# A minibinder against a DRTGG domain-containing protein

The surface we are looking at belongs to a DRTGG domain-containing protein from a Spirochaetales bacterium. It consisted of two helical stretches displaying leucine, valine and methionine, with an acidic loop alongside, and an 89-residue minibinder covered it. Every structure and binding effect here was inferred by computation rather than observed.

The target sequence: MTFSDVLDAVSAEILNKGKNFESQKIRHIVACDLMSDVLVTEYEEILLVTSLPSEQTARTADMVGAAGILLVNGKAAQSGLAELCRKQNLTLLRTPCSTFETCWRLGGRQGALS

The starting binder: GTFRPLALQVDSDDEFFLILEVTSNGESRTYRLRVRPEYDDDDDDGYVEATFTIYDSDHHVIATARETLKASRKHIHRQALRFAREELQ

Computed backbone of the complex, before any changes:
Amino acid sequence: MTFSDVLDAVSAEILNKGKNFESQKIRHIVACDLMSDVLVTEYEEILLVTSLPSEQTARTADMVGAAGILLVNGKAAQSGLAELCRKQNLTLLRTPCSTFETCWRLGGRQGALS
Amino acid sequence: GTFRPLALQVDSDDEFFLILEVTSNGESRTYRLRVRPEYDDDDDDGYVEATFTIYDSDHHVIATARETLKASRKHIHRQALRFAREELQ
Repeated sequence: MTFSDVLDAVSAEILNKGKNFESQKIRHIVACDLMSDVLVTEYEEILLVTSLPSEQTARTADMVGAAGILLVNGKAAQSGLAELCRKQNLTLLRTPCSTFETCWRLGGRQGALS
Repeated sequence: GTFRPLALQVDSDDEFFLILEVTSNGESRTYRLRVRPEYDDDDDDGYVEATFTIYDSDHHVIATARETLKASRKHIHRQALRFAREELQ
């Protein structure tokens, strides 16, 4: 799955294109609003799906080597989040979809493979 | 018992802290894990010396280690958690 697939699945808006945006693979979806639970992930090349629009989300995503962040529920990125994503070359997307709708639409594409 | 990171604190480019909770027999204790990688260059595929230090809630050093690791934040982070899990459980 690529970021192009994500854009199509959930009608996402690009807030920041990370380095290698067009070629970056997404192998796992992690949907979580509790960053302490994200800190323990051992999955690789994750898309972090969250409603938490703060700077802490970018710090956590960078720490675990996430491929990108997808904000749900139409949440606007706080300025600290957007700024850190730019500095870290971390893809930041935004969808009007709810968490459940996002996971359902993305899981339909990935769940067929797993 | 359980071992759980509670928070990530990034104070500078030179170090970060993880706040850790360890629960055993219904009793919880909080520790602070300091992670300090010493970067010699900008190559993320190279290696770095990283120092891990665990402090208790009274700021006493519980354990420390120095390891040569891949110069990648996620690998340093994962090894730091392994170190703390082994020392605190």

The binder's first strand lay across the target's L39 and V40, while its helix ran past D62 and M63 and reached the loop around E44. Each candidate was made from the best design so far, the incumbent, and compared with it.

## The first strand and the facing helix

We began with L to I at position 6 and L to Y at 8 in the first strand, plus R to M at 73 and H to F at 77 in the helix. According to the prediction, this variant bound far worse than the incumbent. The binder's L8 had rested against the target's L39, R59 and M63, and H77 had hydrogen-bonded to the backbone of L39, which phenylalanine cannot do. No reliable arrangement of the complex emerged, so the new contacts were unknown.

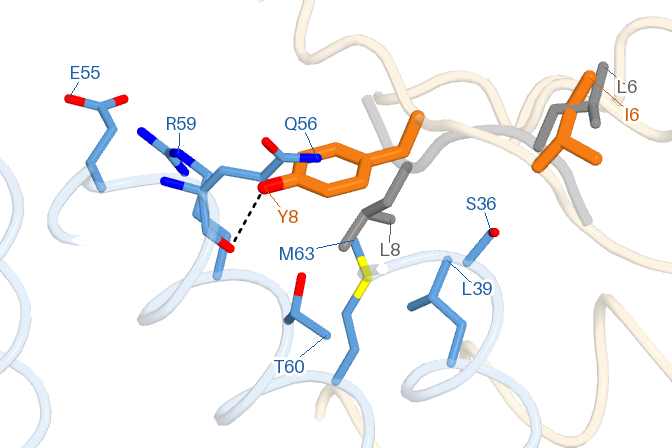
L to Y at 8 and L to I at 6 near the target's S36, L39, R59 and M63, with old side chains gray, new ones orange and target residues blue. Only one of the repeated predictions is pictured each time, with dashes for its possible hydrogen bonds; the description keeps to bonds found in a majority of the models.

Next came P to A at position 5 and L to I at 18, in the first and second strands. As a result, much predicted affinity was lost. P5 had leaned on the target's V40, while L18 only grazed L39. The variant found no dependable pose, perhaps because alanine lacks proline's rigid ring.

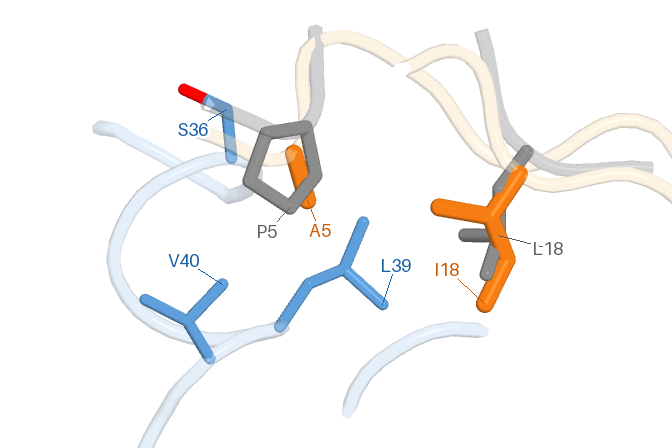
P to A at 5 and L to I at 18, with the target's S36, L39 and V40.

Computationally, the binder carrying A to Y at position 7, in the first strand, and R to Y at 73 bound very unfavorably compared with the incumbent. A7 had just brushed the target's L39; R73 had touched M63 and formed a salt bridge with D62. Added bulk or lost charge might explain why no clear complex formed.

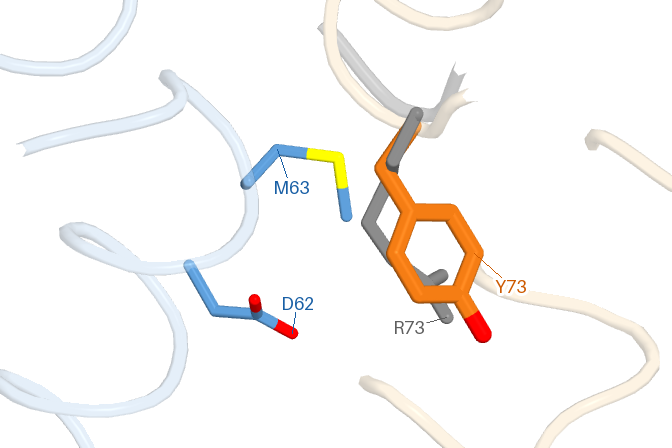
R to Y at 73, with the target's D62 and M63.

The candidate with P to S at position 5, L to N at 8, R to H at 73 and H to W at 77 was expected to bind much less strongly. Its placement was uncertain. Polar side chains at 5 and 8 plausibly made poor partners for the target's greasy V40, L39 and M63, though the helix had changed too.

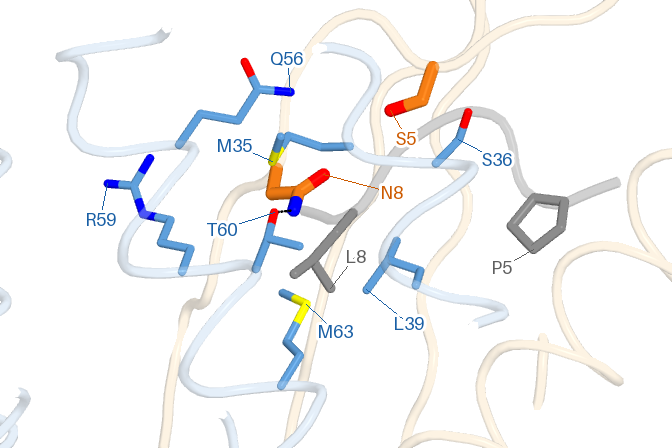
L to N at 8 and P to S at 5, with the target's S36, L39, R59 and M63.

Then came L to E at position 6, A to G at 7, R to H at 73 and, further along the helix, L to I at 81. In the model, these seemed to hurt binding badly. L6, A7 and L81 had only skimmed the target's S36 or L39, and no settled pose remained to inspect. Glycine may have loosened the strand, and histidine could hardly reproduce arginine's bridge to D62.

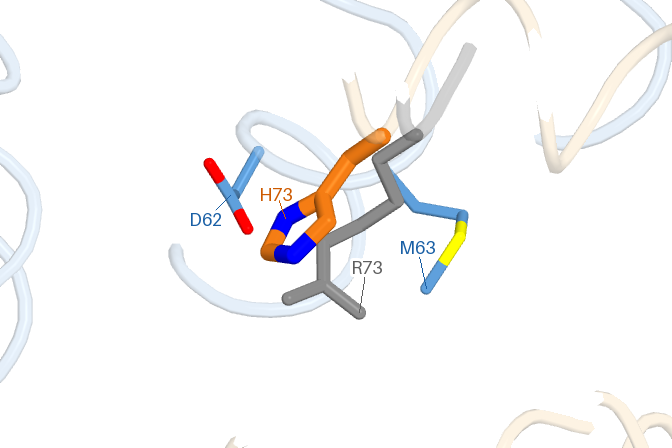
R to H at 73, with the target's D62 and M63.

After A to S at position 7, F to Q at 16, L to Y at 18 and R to T at 73, predicted binding deteriorated sharply. F16, in the second strand, and R73 had both lain against the target's M63. Shorter or more polar replacements may have left that methionine poorly covered, but the variant could not be placed reliably.

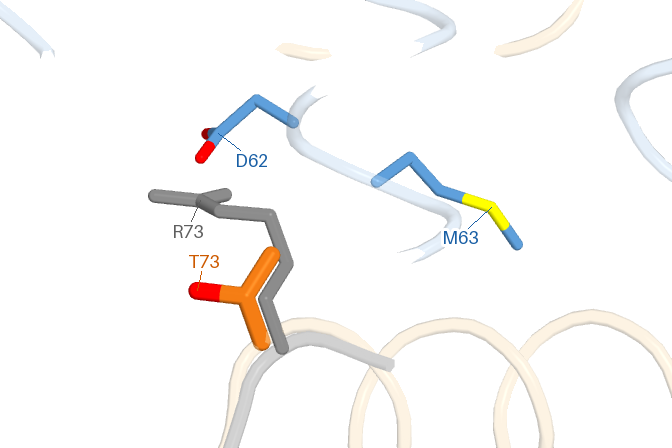
R to T at 73, with the target's D62 and M63.

## Around the target's L39, R59 and M63

According to the prediction, the variant with L to F at position 8 and K to L at 74, in the helix, bound far worse. K74 had paired with the target's E44 and touched V64 and G65. Leucine offers a carboxylate no polar partner, and a ring at 8 may have crowded its site; no trustworthy pose distinguished these possibilities.

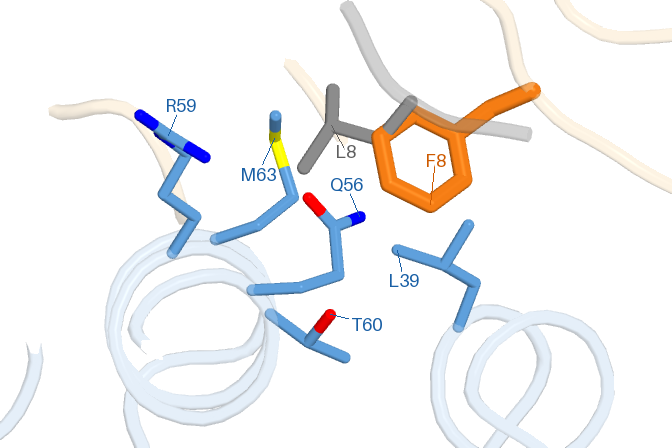
L to F at 8, with the target's L39, Q56, R59 and M63.

With L to I at position 8 and L to M at 18, expected affinity fell steeply. Both side chains stayed hydrophobic, yet the complex lost its defined pose. Isoleucine branches closer to the backbone, so perhaps shape mattered where L8 met the target's L39, R59 and M63.

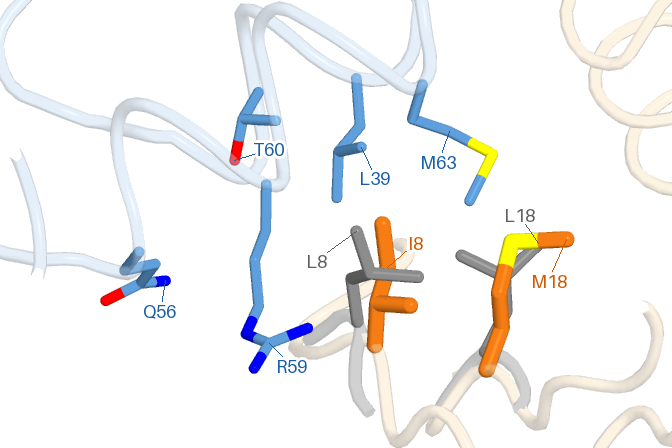
L to I at 8 and L to M at 18, with the target's L39, R59 and M63.

Computationally, the binder carrying L to F at position 8, V to F at 10, R to F at 73 and R to D at 78 compared very poorly with the incumbent. V10, in a loop, had touched the target's R59. R78, on the helix, had hydrogen-bonded to the backbone of T41 and Y43 and paired with E44, which aspartate would tend to repel. No convincing pose emerged.

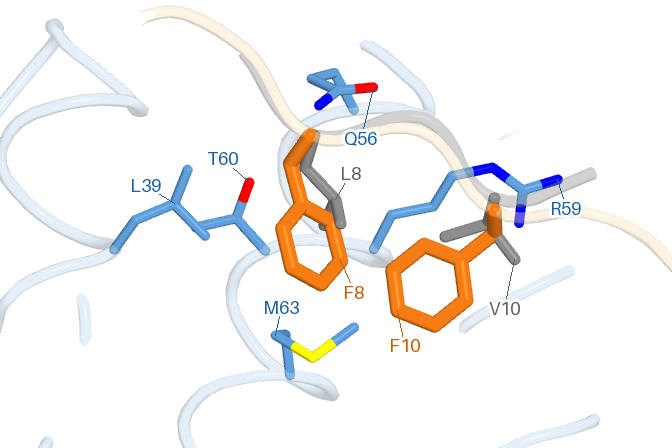
L to F at 8 and V to F at 10, laid onto the earlier design's pose, with the target's L39, R59 and M63.

The variant with F to I at position 16 and R to Q at 73 was predicted to bind less strongly. Here we could see why that might be. I16 left the target's M63 and merely grazed R59, while Q73 kept M63 but lost D62. The binder's L18 gained contact with L39, but K74 slipped off G65, and R78 lost E42 and its bond to Y43.

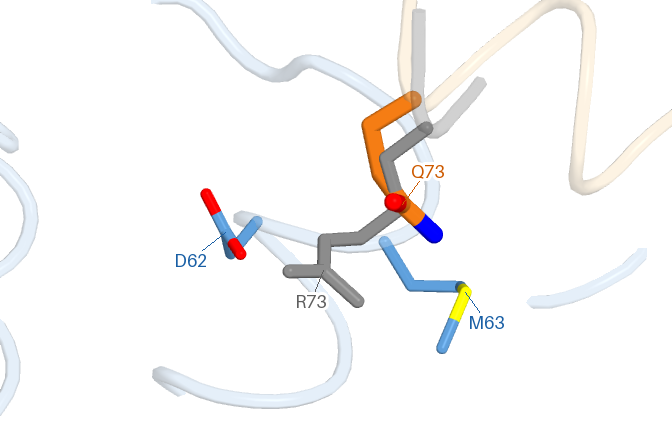
R to Q at 73, with the target's D62 and M63.

## The helix and the acidic loop

H to K at position 77, with L to I at 81, seemed to hurt modelled binding severely. The binder no longer had a clear position on the target. A flexible, charged lysine may have suited the space by L39 and M63 less well than histidine's ring, and isoleucine is less comfortable in a helix than leucine.

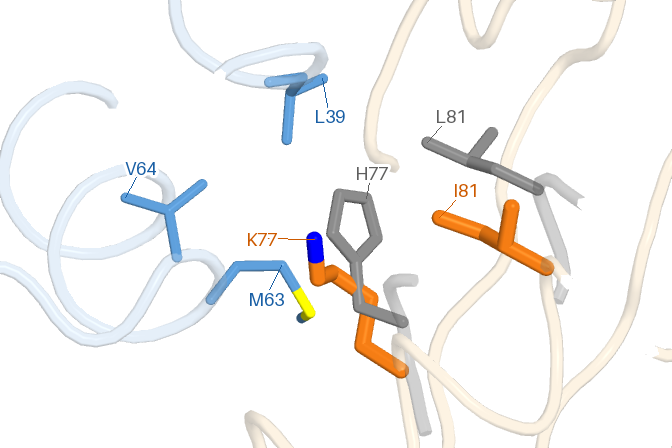
H to K at 77 and L to I at 81, with the target's L39, M63 and V64.

After L to W at position 6, R to H at 73, R to K at 78 and L to F at 81, computed binding deteriorated greatly, with no dependable pose. Lysine retained the charge facing the target's E44, but lacked arginine's broad hydrogen-bonding head for the T41 and Y43 backbone. The other mutations could equally have been responsible.

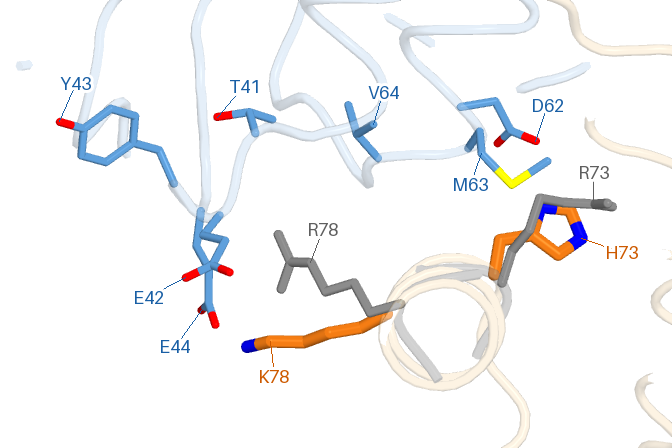
R to K at 78 and R to H at 73, with the target's T41, Y43, E44 and D62.

According to the prediction, the variant with K to S at position 74 and H to Y at 77 bound far better than the incumbent. S74 replaced the salt bridge to the target's E44 with a hydrogen bond, keeping V64 and releasing G65. Y77 preserved the bond to the L39 backbone and the contact with M63, and also lay against L39. A larger ring with a hydrogen-bond donor plausibly suited this spot, although neither mutation was tested alone.

Elsewhere on the binder, P5 reached L39, and R78 traded E42 for contact and a backbone hydrogen bond with V64. R73 stopped pressing against D62 but kept its salt bridge. This candidate became the incumbent.

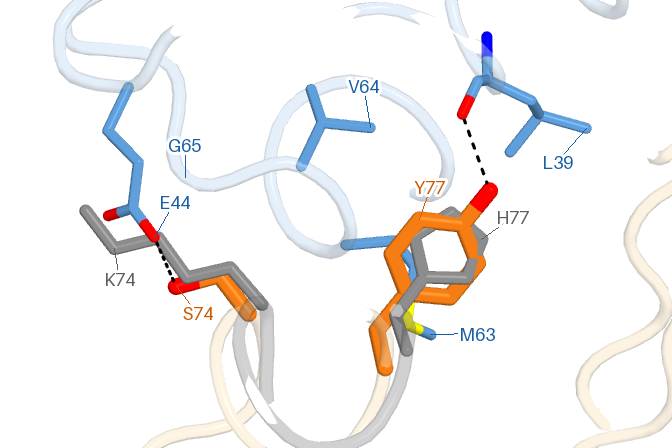
K to S at 74 and H to Y at 77, with the target's L39, E44, M63 and V64.

## The rim and the central contacts

As a result of L to P at position 6 and D to F at 13, in a loop, predicted affinity dropped heavily. Position 13 made no lasting contact either way. P6 settled on the target's V40, while P5 shifted from L39 and V40 to S36, and L8 lost its backbone hydrogen bond to Q56. Consecutive prolines had apparently displaced the strand.

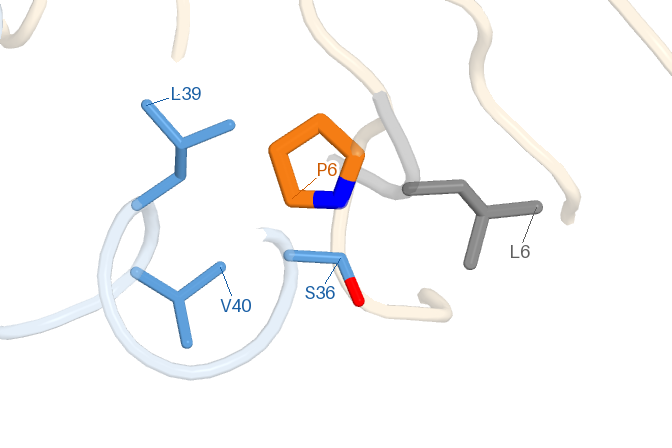
L to P at 6, with the target's S36, L39 and V40.

Computationally, the binder carrying L to S at position 6, Y to F at 55, S to K at 72 and R to L at 73 bound favorably compared with the incumbent. K72, in the loop before the helix, made a new salt bridge to the target's E44. L73 gave up the bridge to D62 but nestled against D62 and M63, so that charge pair was evidently dispensable here.

S6 still only grazed S36 and L39, position 55 in the fourth strand stayed clear of the target, and S74 lost touch with V64. The new charge pair and leucine's fit were plausible, unseparated contributors. All four mutations were carried forward.

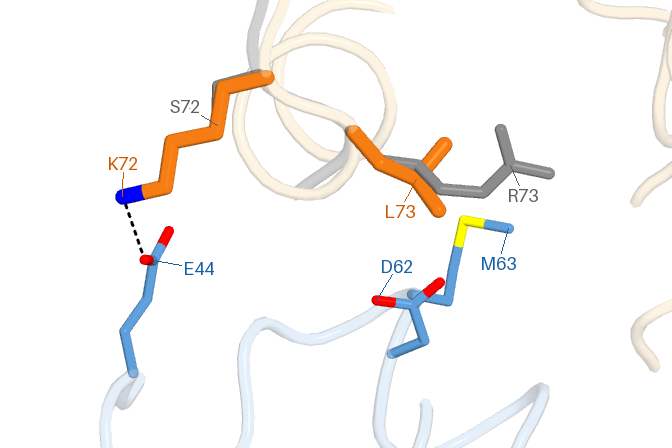
R to L at 73 and S to K at 72, with the target's E44, D62 and M63.

The variant with I to T at position 19 and I to V at 54 was expected to bind about as strongly as the incumbent. These positions, in the second and fourth strands, had no steady contact with the target before or after. Although S74 regained V64, the incumbent stayed.

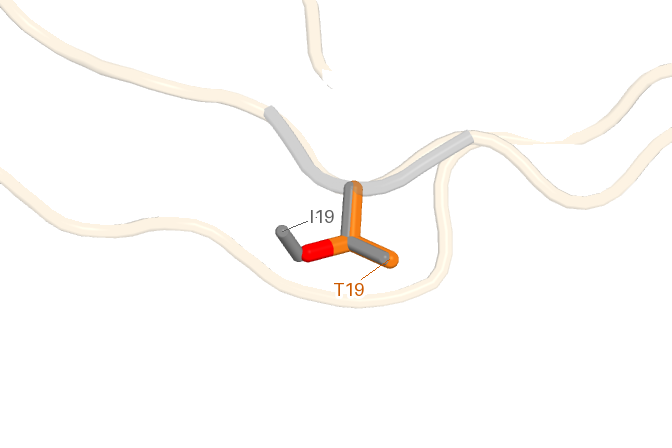
I to T at 19, with no target residue close enough to be drawn.

L to A at position 8, K to R at 72, Y to F at 77 and R to Q at 78 seemed to hurt predicted binding greatly. Alanine removed most of the side chain facing the target's L39, R59 and M63, and phenylalanine lacked the hydroxyl available to L39's backbone. R72 stayed positive, but Q78 could not form a salt bridge with E44. Without a credible pose, these effects could not be separated.

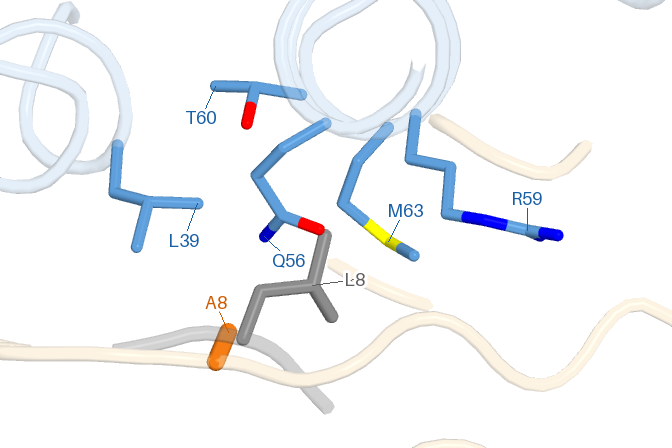
L to A at 8, laid onto the earlier design's pose, with the target's L39, R59 and M63.

## What this surface wants

The best design overall carried S6, F55, K72, L73, S74 and Y77, and was predicted to bind far better than the start, with a confidently modelled interface.

Its sequence: GTFRPSALQVDSDDEFFLILEVTSNGESRTYRLRVRPEYDDDDDDGYVEATFTIFDSDHHVIATARETLKAKLSHIYRQALRFAREELQ

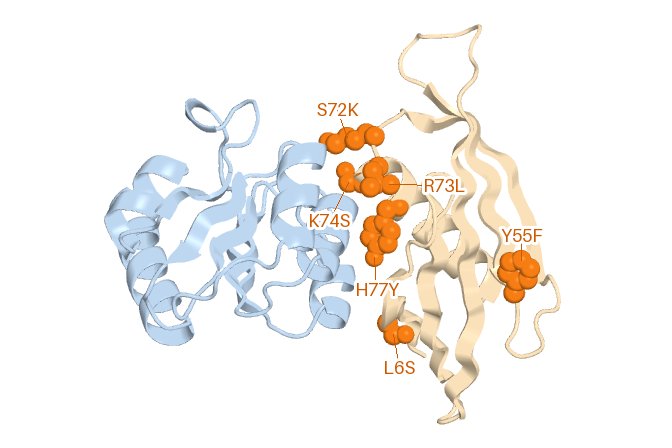
The whole final complex, with the target pale blue, the binder pale orange and side chains that differ from the start as orange spheres.

The predictions favored hydrophobic cover for the target's L39, V40, R59 and M63, supplied by the binder's P5, L8, V10, F16 and L73. At position 77 they favored tyrosine, a ring that could touch M63 and donate a hydrogen bond to the L39 backbone.

The target's acidic loop was best met by positive or hydrogen-bonding side chains: K72, S74 and R78 all engaged E44, and R78 also held the backbone of T41, Y43 and V64. The binder's R4, never mutated, bonded to the S36 backbone, paired with D37 and touched V40.

The predictions argued against replacing P5, L8, F16 or R78, placing proline at 6, or putting phenylalanine, tryptophan or lysine at 77. Because mutations always came in groups, each of these cautions remained an inference.